The target was a DUF1488 domain-containing protein from Gammaproteobacteria. Its site comprised the end of a helix, the following loop, a nearby turn between strands and the C-terminal tail.

Target sequence: MISFPRLECWNPTTNVATVAADVDKNRVLCRISLKILRDQFGASEKKPMQFVVQHRTEIQDAARKLIENSVFEKDGSVLIRACDFTDSKPGQT

Starting antibody Fv: VH: QVQLVQSGAEVKKPGASVKVSCKASGYTFTKYSMNWVRQAPGQGLEWMGEINTVYDVTYYDEKFQGRVTMTRDTSISTAYMELSRLRSDDTAVYYCARALIKLFSSMDYWGQGTTVTVSS VL: DIQMTQSPSFLSASVGDRVTITCRASQSNKLGLAWYQQKPEKAPKRLIYKASNLESGVPSRFSGSGSGTEFTLTISSLQPEDFATYYCQQKYFVTYTFGQGTKLEIK

Modelled complex:
């Protein structure tokens, strides 16, 4: 059971957006970098969260796929990469 | 019928490497991760790591980071664990065990175990 | 890191006794908690998954309960074939952790 509350934030030190997911009553933090936002969605450095909100569904779908396939960072977070978007190859092979 | 069949016992000298195989049958190999768990004589179970068979992503316990490599070959439904720079306290039975690929899971089927003896 | 502490480490009991083994975790989600039985020179066998679900083919005298950080395995009427070592285990995201084990001796 995966749901996405509308909780997103920006870290200006790391240039990473965080999108919250709830997985079986556990909070999972899903992260996407400015570089990926720029390359995938044309985001600017000035207002990156605007693009997170505009492309929320695509970002959530990428996060959902990683969660469903149990692909996590050591701290239990999810790191969304370029290959995790629709029509990109899922990982290596 | 689910089976995990491991390669045979190994005797190694300190400093060598060992590679243990685990051949799976009776299920869809890519629906389950493969875990490696060892047990030294008279000791408890020690998780070494897990390989996600779909994404080919590995997670190692800190104790083994840098010495262990886990791989799989989906074409023959086989997982491998290699432990390098062996020392006498690596003497143990090494098990493979599958777990459903989920955020929270546990190991439902285990291989028969492979005894690795490291002696000078 | 997740820490798992089992108690007791050793337990001696008679056939017919009710036996309880406790597992405490520093952080726990019962969805990833399992109990295993291991007999000498055999691979472990899963008895309980998701803290309380009985594995198919496991006798109904075995039960699991608990929530938060404390979990128990109960054998309601101990049988001679229950001589074994018991382990709790948790998966939390990418990390699996076993308790140190409880050796059950039957008199």
């Amino acid at each position: 059971m995966i749901s996405f509350p509308r909780l997103e934030c920006w870290n200006p030190t790391t240039n990473v957006a965080t999108v919250a997911a709830d997985v079986d009553k556990n909070r999972v933090l899903c992260r996407i970098s400015l570089k990926i936002l720029r390359d995938q969605f044309g985001a600017s450095e000035k207002k990156p969260m605007q693009f997170v909100v505009q492309h929320r569904t695509e970002i959530q779908d990428a996060a959902r796929k990683l969660i469903e396939n149990s692909v996590f960072e050591k701290d239990g977070s999810v790191l969304i990469r370029a290959c995790d978007f629709t029509d990109s190859k899922p990982g290596q092979t | 019928q689910v089976q995990l069949v491991q390669s045979g016992a190994e005797v190694k000298k300190p400093g060598a490497s060992v590679k243990v195989s685990c051949k799976a049958s009776g299920y869809t190999f890519t629906k389950y991760s493969m875990n490696w768990v060892r047990q030294a004589p008279g000791q408890g179970l020690e998780w070494m790591g897990e390989i996600n068979t779909v994404y080919d992503v590995t997670y190692y316990d800190e104790k083994f980071q840098g010495r262990v490599t886990m791989t799989r070959d989906t074409s023959i439904s086989t997982a491998y664990m290699e432990l390098s720079r062996l020392r006498s306290d690596d003497t143990a039975v090494y098990y493979c065990a599958r777990a459903l690929i989920k955020l929270f899971s546990s190991m439902d089927y285990w291989g028969q175990g492979t005894t690795v003896t490291v002696s000078s | 890191d997740i820490q798992m502490t089992q108690s007791p480490s050793f337990l001696s009991a008679s056939v017919g006794d009710r036996v309880t083994i406790t597992c405490r975790a520093s952080q726990s989600n019962k969805l990833g908690l399992a109990w295993y039985q291991q007999k000498p020179e055999k691979a472990p066998k899963r008895l309980i998954y998701k803290a309380s679900n009985l594995e198919s083919g496991v006798p109904s005298r075995f039960s699991g309960s608990g929530s938060g950080t404390e979990f128990t395995l109960t054998i309601s009427s101990l049988q001679p074939e229950d001589f074994a070592t018991y382990y709790c285990q948790q998966k939390y995201f990418v990390t699996y952790t076993f308790g140190q084990g409880t050796k059950l001796e039957i008199k």

Residues are numbered sequentially along each chain. Initially, the heavy chain lay mainly against target Asn69 to Phe72, while the light chain also met Phe72 and reached Asp24. All structures and outcomes came from computational prediction, and no affinity was measured.

## Variant 1: CDR-H3 and CDR-L3

In the heavy-chain Phe104Tyr/light-chain Val94Thr variant, the predicted hold on the target was far stronger. Phe104 had only grazed target Val23 and Asn26, whereas tyrosine hydrogen-bonded to target Asp24, as light-chain Asn29 now did too. Thr94, like valine, rested against target Phe72. Tyrosine's hydroxyl plausibly suited the acidic Asp24, although neither mutation was tested alone. The pair became the baseline.

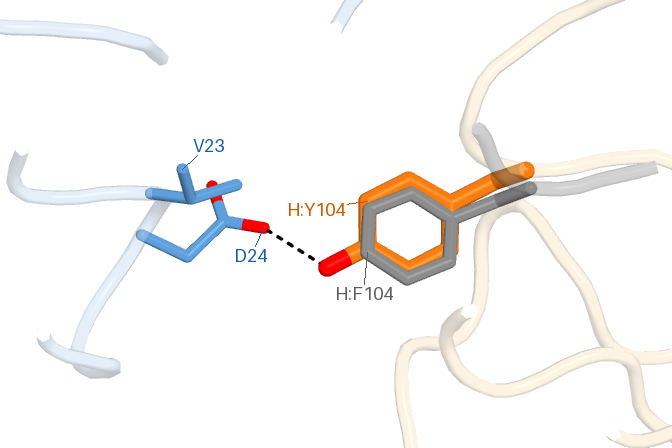
Heavy-chain Phe104Tyr near target Val23 and Asp24, with the old side chain in gray overlaid on the new pose, the new one in orange and target residues in blue. These views use one predicted model apiece and draw its polar contacts as dashes; only those that persist from model to model count as bonds in the text.

## Variant 2: CDR-H2

With heavy-chain Tyr55Phe in place, modelled engagement was far worse than the baseline's. Tyrosine had lain against target Leu66, Asn69 and Val71, and phenylalanine kept only the last two. The hydroxyl apparently mattered, though this modest contact change hardly explained so large a loss.

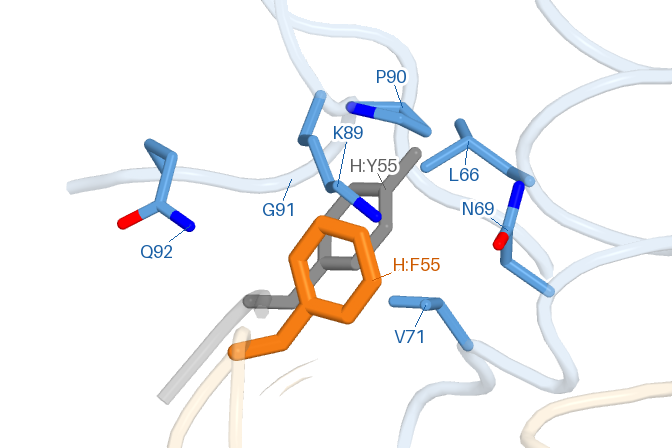
Heavy-chain Tyr55Phe beside target Leu66, Asn69 and Val71.

## Variant 3: CDR-H2

Heavy-chain Tyr55Glu left predicted affinity greatly diminished versus the baseline. No reliable pose emerged, so new contacts could not be assigned. A flexible, charged side chain presumably could not replace the ring against target Leu66, Asn69 and Val71.

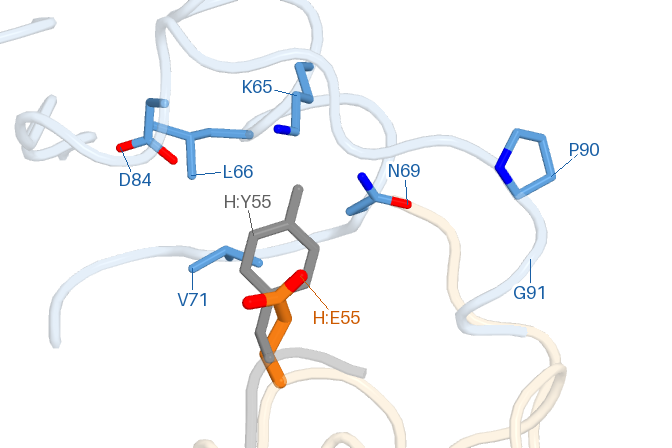
Heavy-chain Tyr55Glu with target Leu66, Asn69, Val71 and Asp84.

## Variant 4: CDR-L3

In the light-chain Lys91Asn variant, the computed hold was weaker. Lysine had hydrogen-bonded to target Ser70, whereas asparagine, probably too short to reach, made no lasting contact.

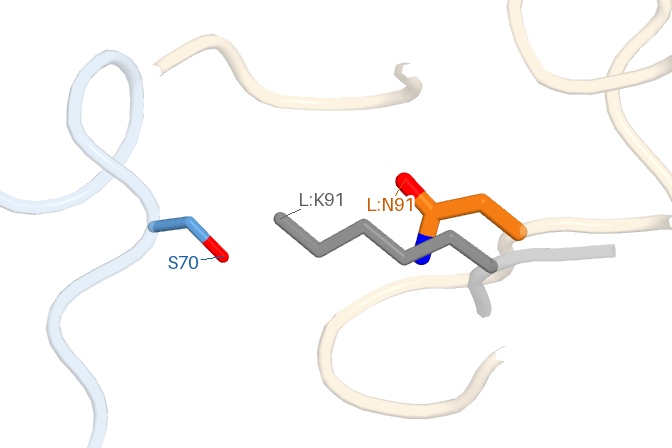
Light-chain Lys91Asn with target Ser70.

## Variant 5: CDR-H2

With heavy-chain Tyr59Phe, the target was predicted to be engaged less well than by the baseline. The ring lay against target Phe72, but tyrosine's hydrogen bonds to the Ser70 and Phe72 backbone were gone. Nonpolar contact seemingly could not replace the hydroxyl's grip on this loop.

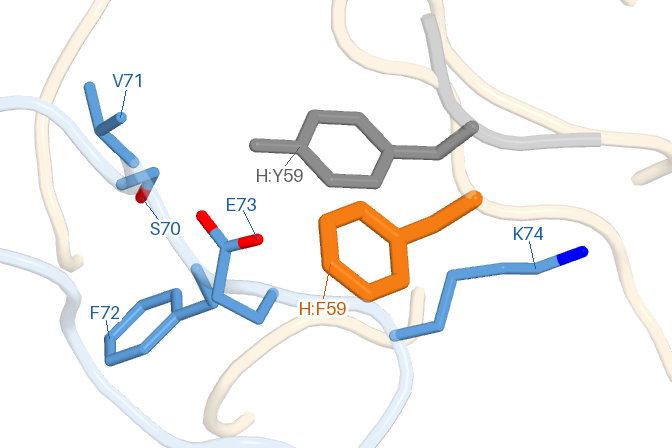
Heavy-chain Tyr59Phe beside target Ser70 to Lys74.

## Variant 6: CDR-L3

Light-chain Tyr92Arg roughly retained the baseline's predicted affinity. A hydrogen bond to target Asn26 gave way to a glancing contact, while light-chain Phe93 gained a backbone hydrogen bond to target Ser70, perhaps in compensation. The mutation was not kept.

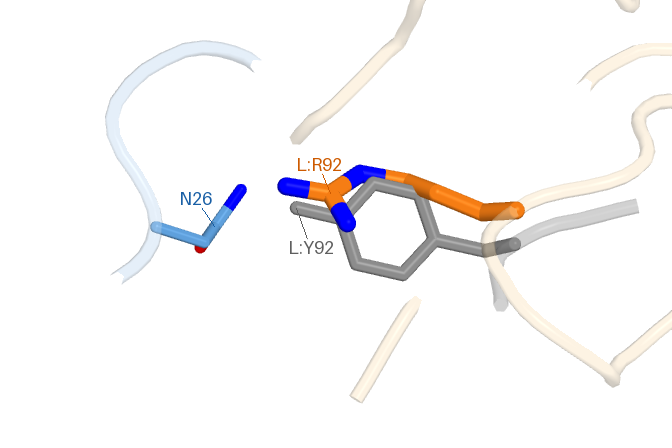
Light-chain Tyr92Arg near target Asn26.

## Variant 7: CDR-L1 and CDR-L3

In the light-chain Asn29Thr/Thr94Pro variant, the modelled hold was far weaker. Position 29 lost its hydrogen bond to target Asp24, and position 94 left target Phe72. The pose shifted, giving CDR-H3 new backbone bonds to target Ser70 but separating heavy-chain Tyr55 from target Leu66 and Asn69. Proline may have distorted its loop, though the two mutations' effects could not be separated.

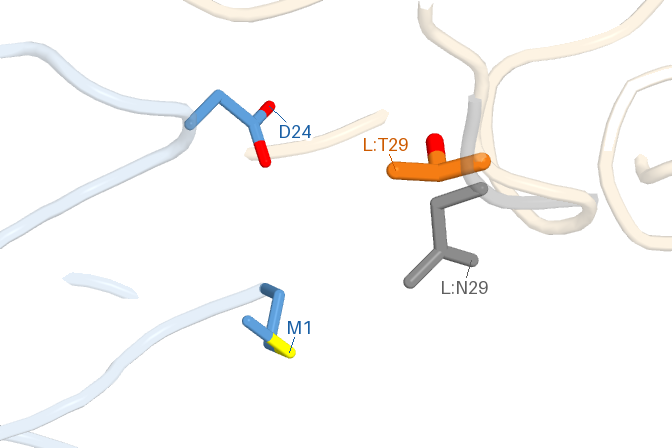
Light-chain Asn29Thr near target Met1 and Asp24, with the old binder overlaid on the new pose.

## Variant 8: CDR-H2

With heavy-chain Val54Phe in place, computed engagement was better than the baseline's. Valine had contacted target Lys89, whereas phenylalanine lay against Pro90. Aromatic rings pair well with proline, which may explain the gain. This variant became the baseline.

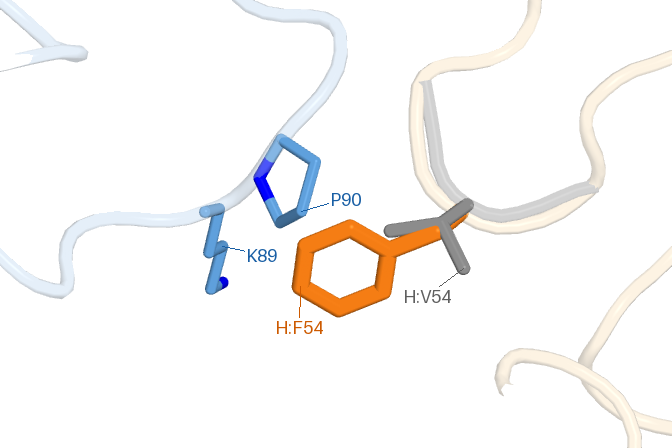
Heavy-chain Val54Phe beside target Lys89 and Pro90.

## Variant 9: CDR-H2

For heavy-chain Phe54Asp/Tyr55Val, predicted affinity fell far below the baseline. Aspartate gave up the contact with target Pro90, and valine merely brushed target Val71, where tyrosine had covered both it and Asn69. Heavy-chain Tyr104 also lost its packing against target Asp24. Removing both rings probably stripped away too much contact surface.

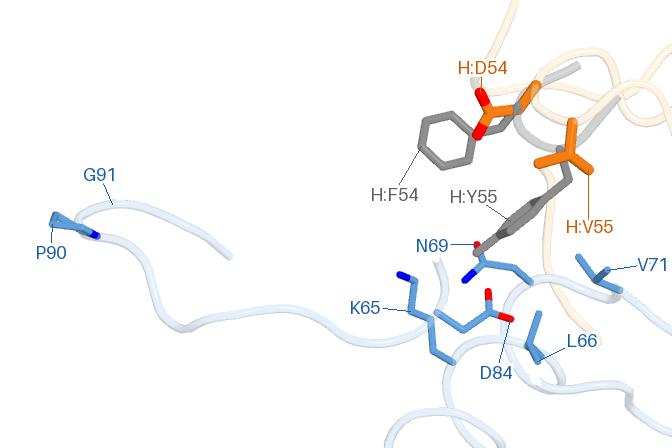
Heavy-chain Phe54Asp/Tyr55Val with target Asn69, Val71 and Pro90.

## Variant 10: CDR-H2 and CDR-H3

In the heavy-chain Phe54Met/Tyr104Trp variant, the expected hold was essentially unchanged. Methionine preserved the contact with target Pro90. Tryptophan stayed against target Asp24 without tyrosine's hydrogen bond, but light-chain Tyr92 supplied one. Bulky replacements thus seemed tolerable, at least together, though neither was carried forward.

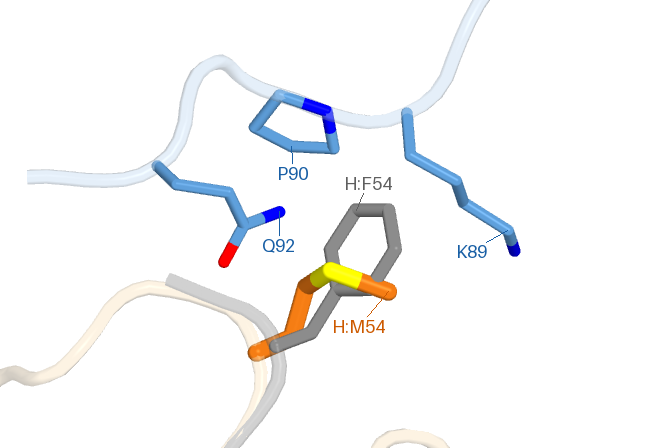
Heavy-chain Phe54Met near target Lys89, Pro90 and Gln92.

## Variant 11: CDR-H2

With heavy-chain Val57Lys, the target was predicted to be engaged better than by the baseline. Valine had made no consistent contact, while lysine lay along target Val71 and formed a salt bridge with Glu73. Its long, positively tipped side chain apparently suited these nonpolar and acidic neighbours. The mutation joined the baseline.

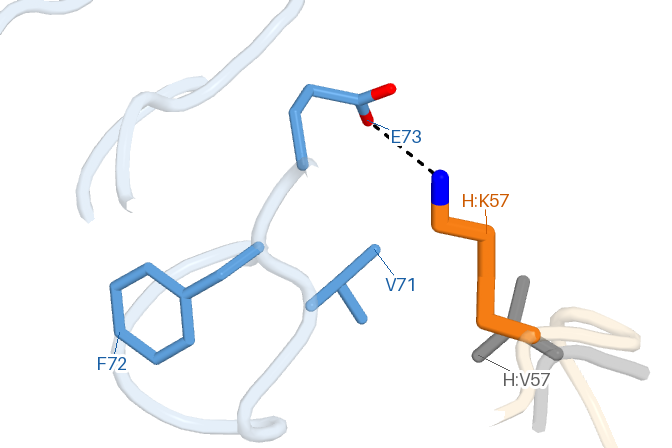
Heavy-chain Val57Lys beside target Val71, Phe72 and Glu73.

## Variant 12: CDR-H1 and CDR-H2

Heavy-chain Lys31Gln/Tyr55Pro sharply diminished computed affinity. Position 31 lost only faint contacts with target Pro90 and Gly91. Tyr55 had by now been nestled among target Leu66, Asn69, Val71 and Pro90, hydrogen-bonding to Asn69, whereas proline scarcely reached Val71. Heavy-chain Asn52, Phe54 and Lys57 also lost contacts. Proline was the likelier cause, although it was not tested alone.

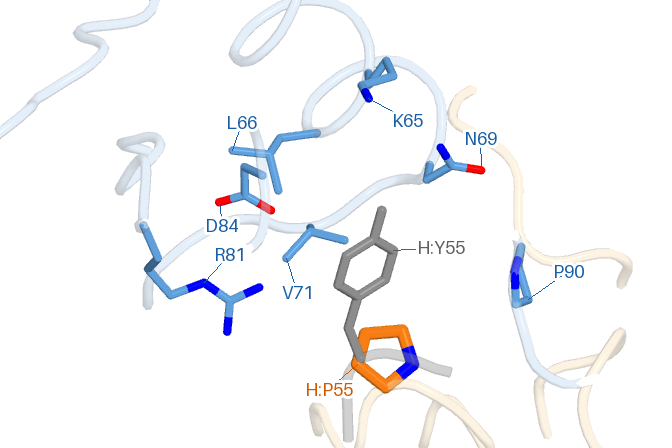
Heavy-chain Tyr55Pro with target Leu66, Asn69, Val71 and Pro90.

## Variant 13: CDR-L3

In the light-chain Phe93Tyr variant, the predicted hold was weaker. Phenylalanine had contacted target Val23, Asn26, Val28 and Phe72. Tyrosine lost Val28 but added hydrogen bonds to Asn26, Ser70 and the Val23 backbone. These perhaps failed to repay the cost of removing its hydroxyl from water into a largely nonpolar patch.

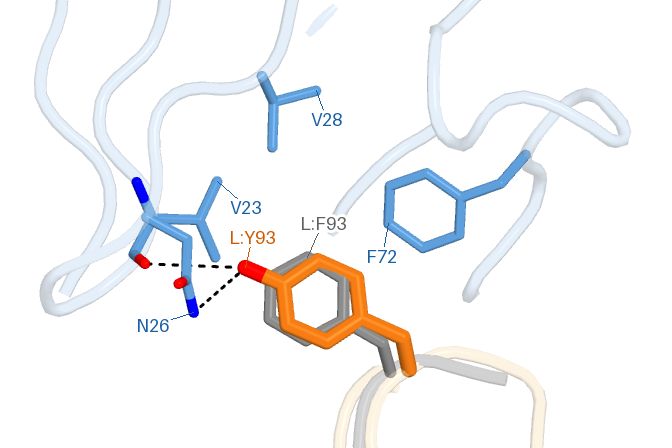
Light-chain Phe93Tyr among target Val23, Asn26, Val28 and Phe72.

## Variant 14: CDR-H2 and CDR-L3

With heavy-chain Phe54Gly/light-chain Phe93Leu in place, modelled engagement was worse than the baseline's. Glycine exchanged packing against target Lys89 and Pro90 for a backbone hydrogen bond with Gly91. Leucine kept target Val23 and Asn26 but lost Val28 and Phe72. From this variant alone, either loss could have been responsible.

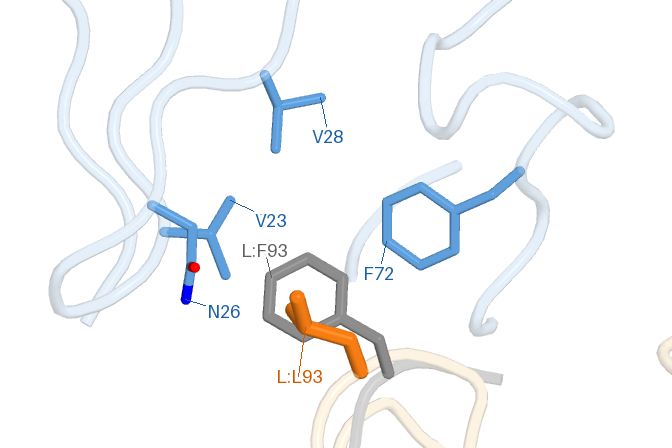
Light-chain Phe93Leu in the double mutant, with target Val23, Asn26, Val28 and Phe72.

## Variant 15: CDR-L3

Light-chain Phe93Leu alone approximately retained the baseline's predicted affinity. Leucine gave up the ring's close packing and only skimmed target Val23, Asn26 and Ser70, while heavy-chain Leu103 gained contact with Val23. This tolerance implicated heavy-chain Phe54Gly in the preceding loss. The baseline was left unchanged.

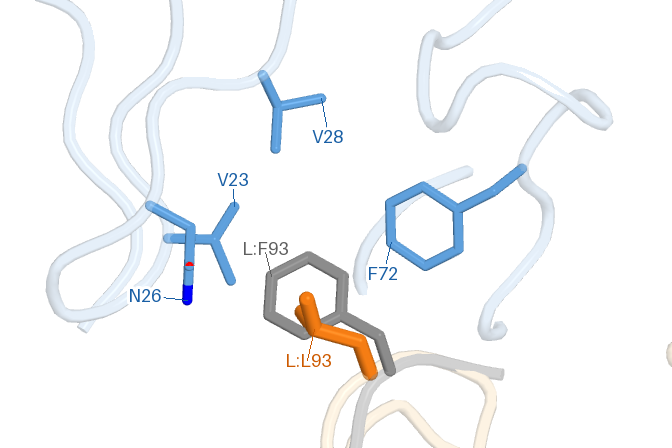
Light-chain Phe93Leu alone, with target Val23, Asn26, Val28 and Phe72.

## The final design and the target's preferences

The best design combined heavy-chain Val54Phe/Val57Lys/Phe104Tyr with light-chain Val94Thr. Its interface was modelled with confidence, and its predicted binding far exceeded that of the start.

Final sequence: VH: QVQLVQSGAEVKKPGASVKVSCKASGYTFTKYSMNWVRQAPGQGLEWMGEINTFYDKTYYDEKFQGRVTMTRDTSISTAYMELSRLRSDDTAVYYCARALIKLYSSMDYWGQGTTVTVSS VL: DIQMTQSPSFLSASVGDRVTITCRASQSNKLGLAWYQQKPEKAPKRLIYKASNLESGVPSRFSGSGSGTEFTLTISSLQPEDFATYYCQQKYFTTYTFGQGTKLEIK

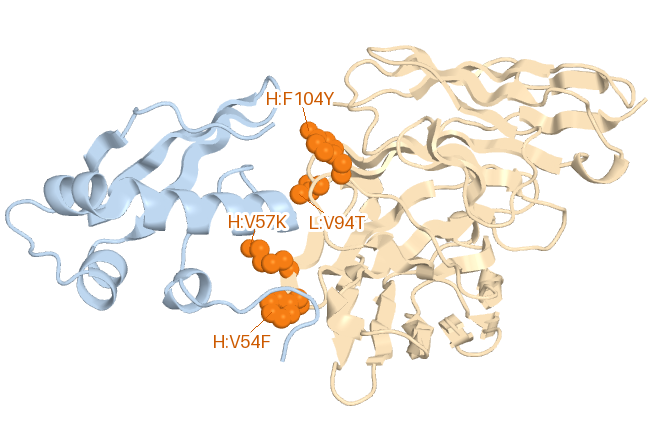
The final complex, with the target in pale blue, the binder in pale orange and side chains differing from the start as orange spheres.

The predictions favored an interface centred on heavy-chain Tyr55, set against target Asn69 and Val71; every variant replacing it fared far worse. Nearby in the heavy chain, they favored a bulky nonpolar residue at 54 for target Pro90, lysine at 57 for target Glu73, and tyrosine at 59 for the target's loop backbone. Hydrogen-bond donors appeared to suit target Asp24, served by heavy-chain Tyr104 and light-chain Asn29, and target Ser70, served by light-chain Lys91. Light-chain position 92 tolerated arginine, and 93 accepted phenylalanine or leucine but disfavored tyrosine.

The predictions argued against removing the hydroxyls at heavy-chain 55 and 59, shortening heavy-chain 54 or light-chain 91, and, on the evidence of paired mutations only, placing proline at heavy-chain 55 or light-chain 94.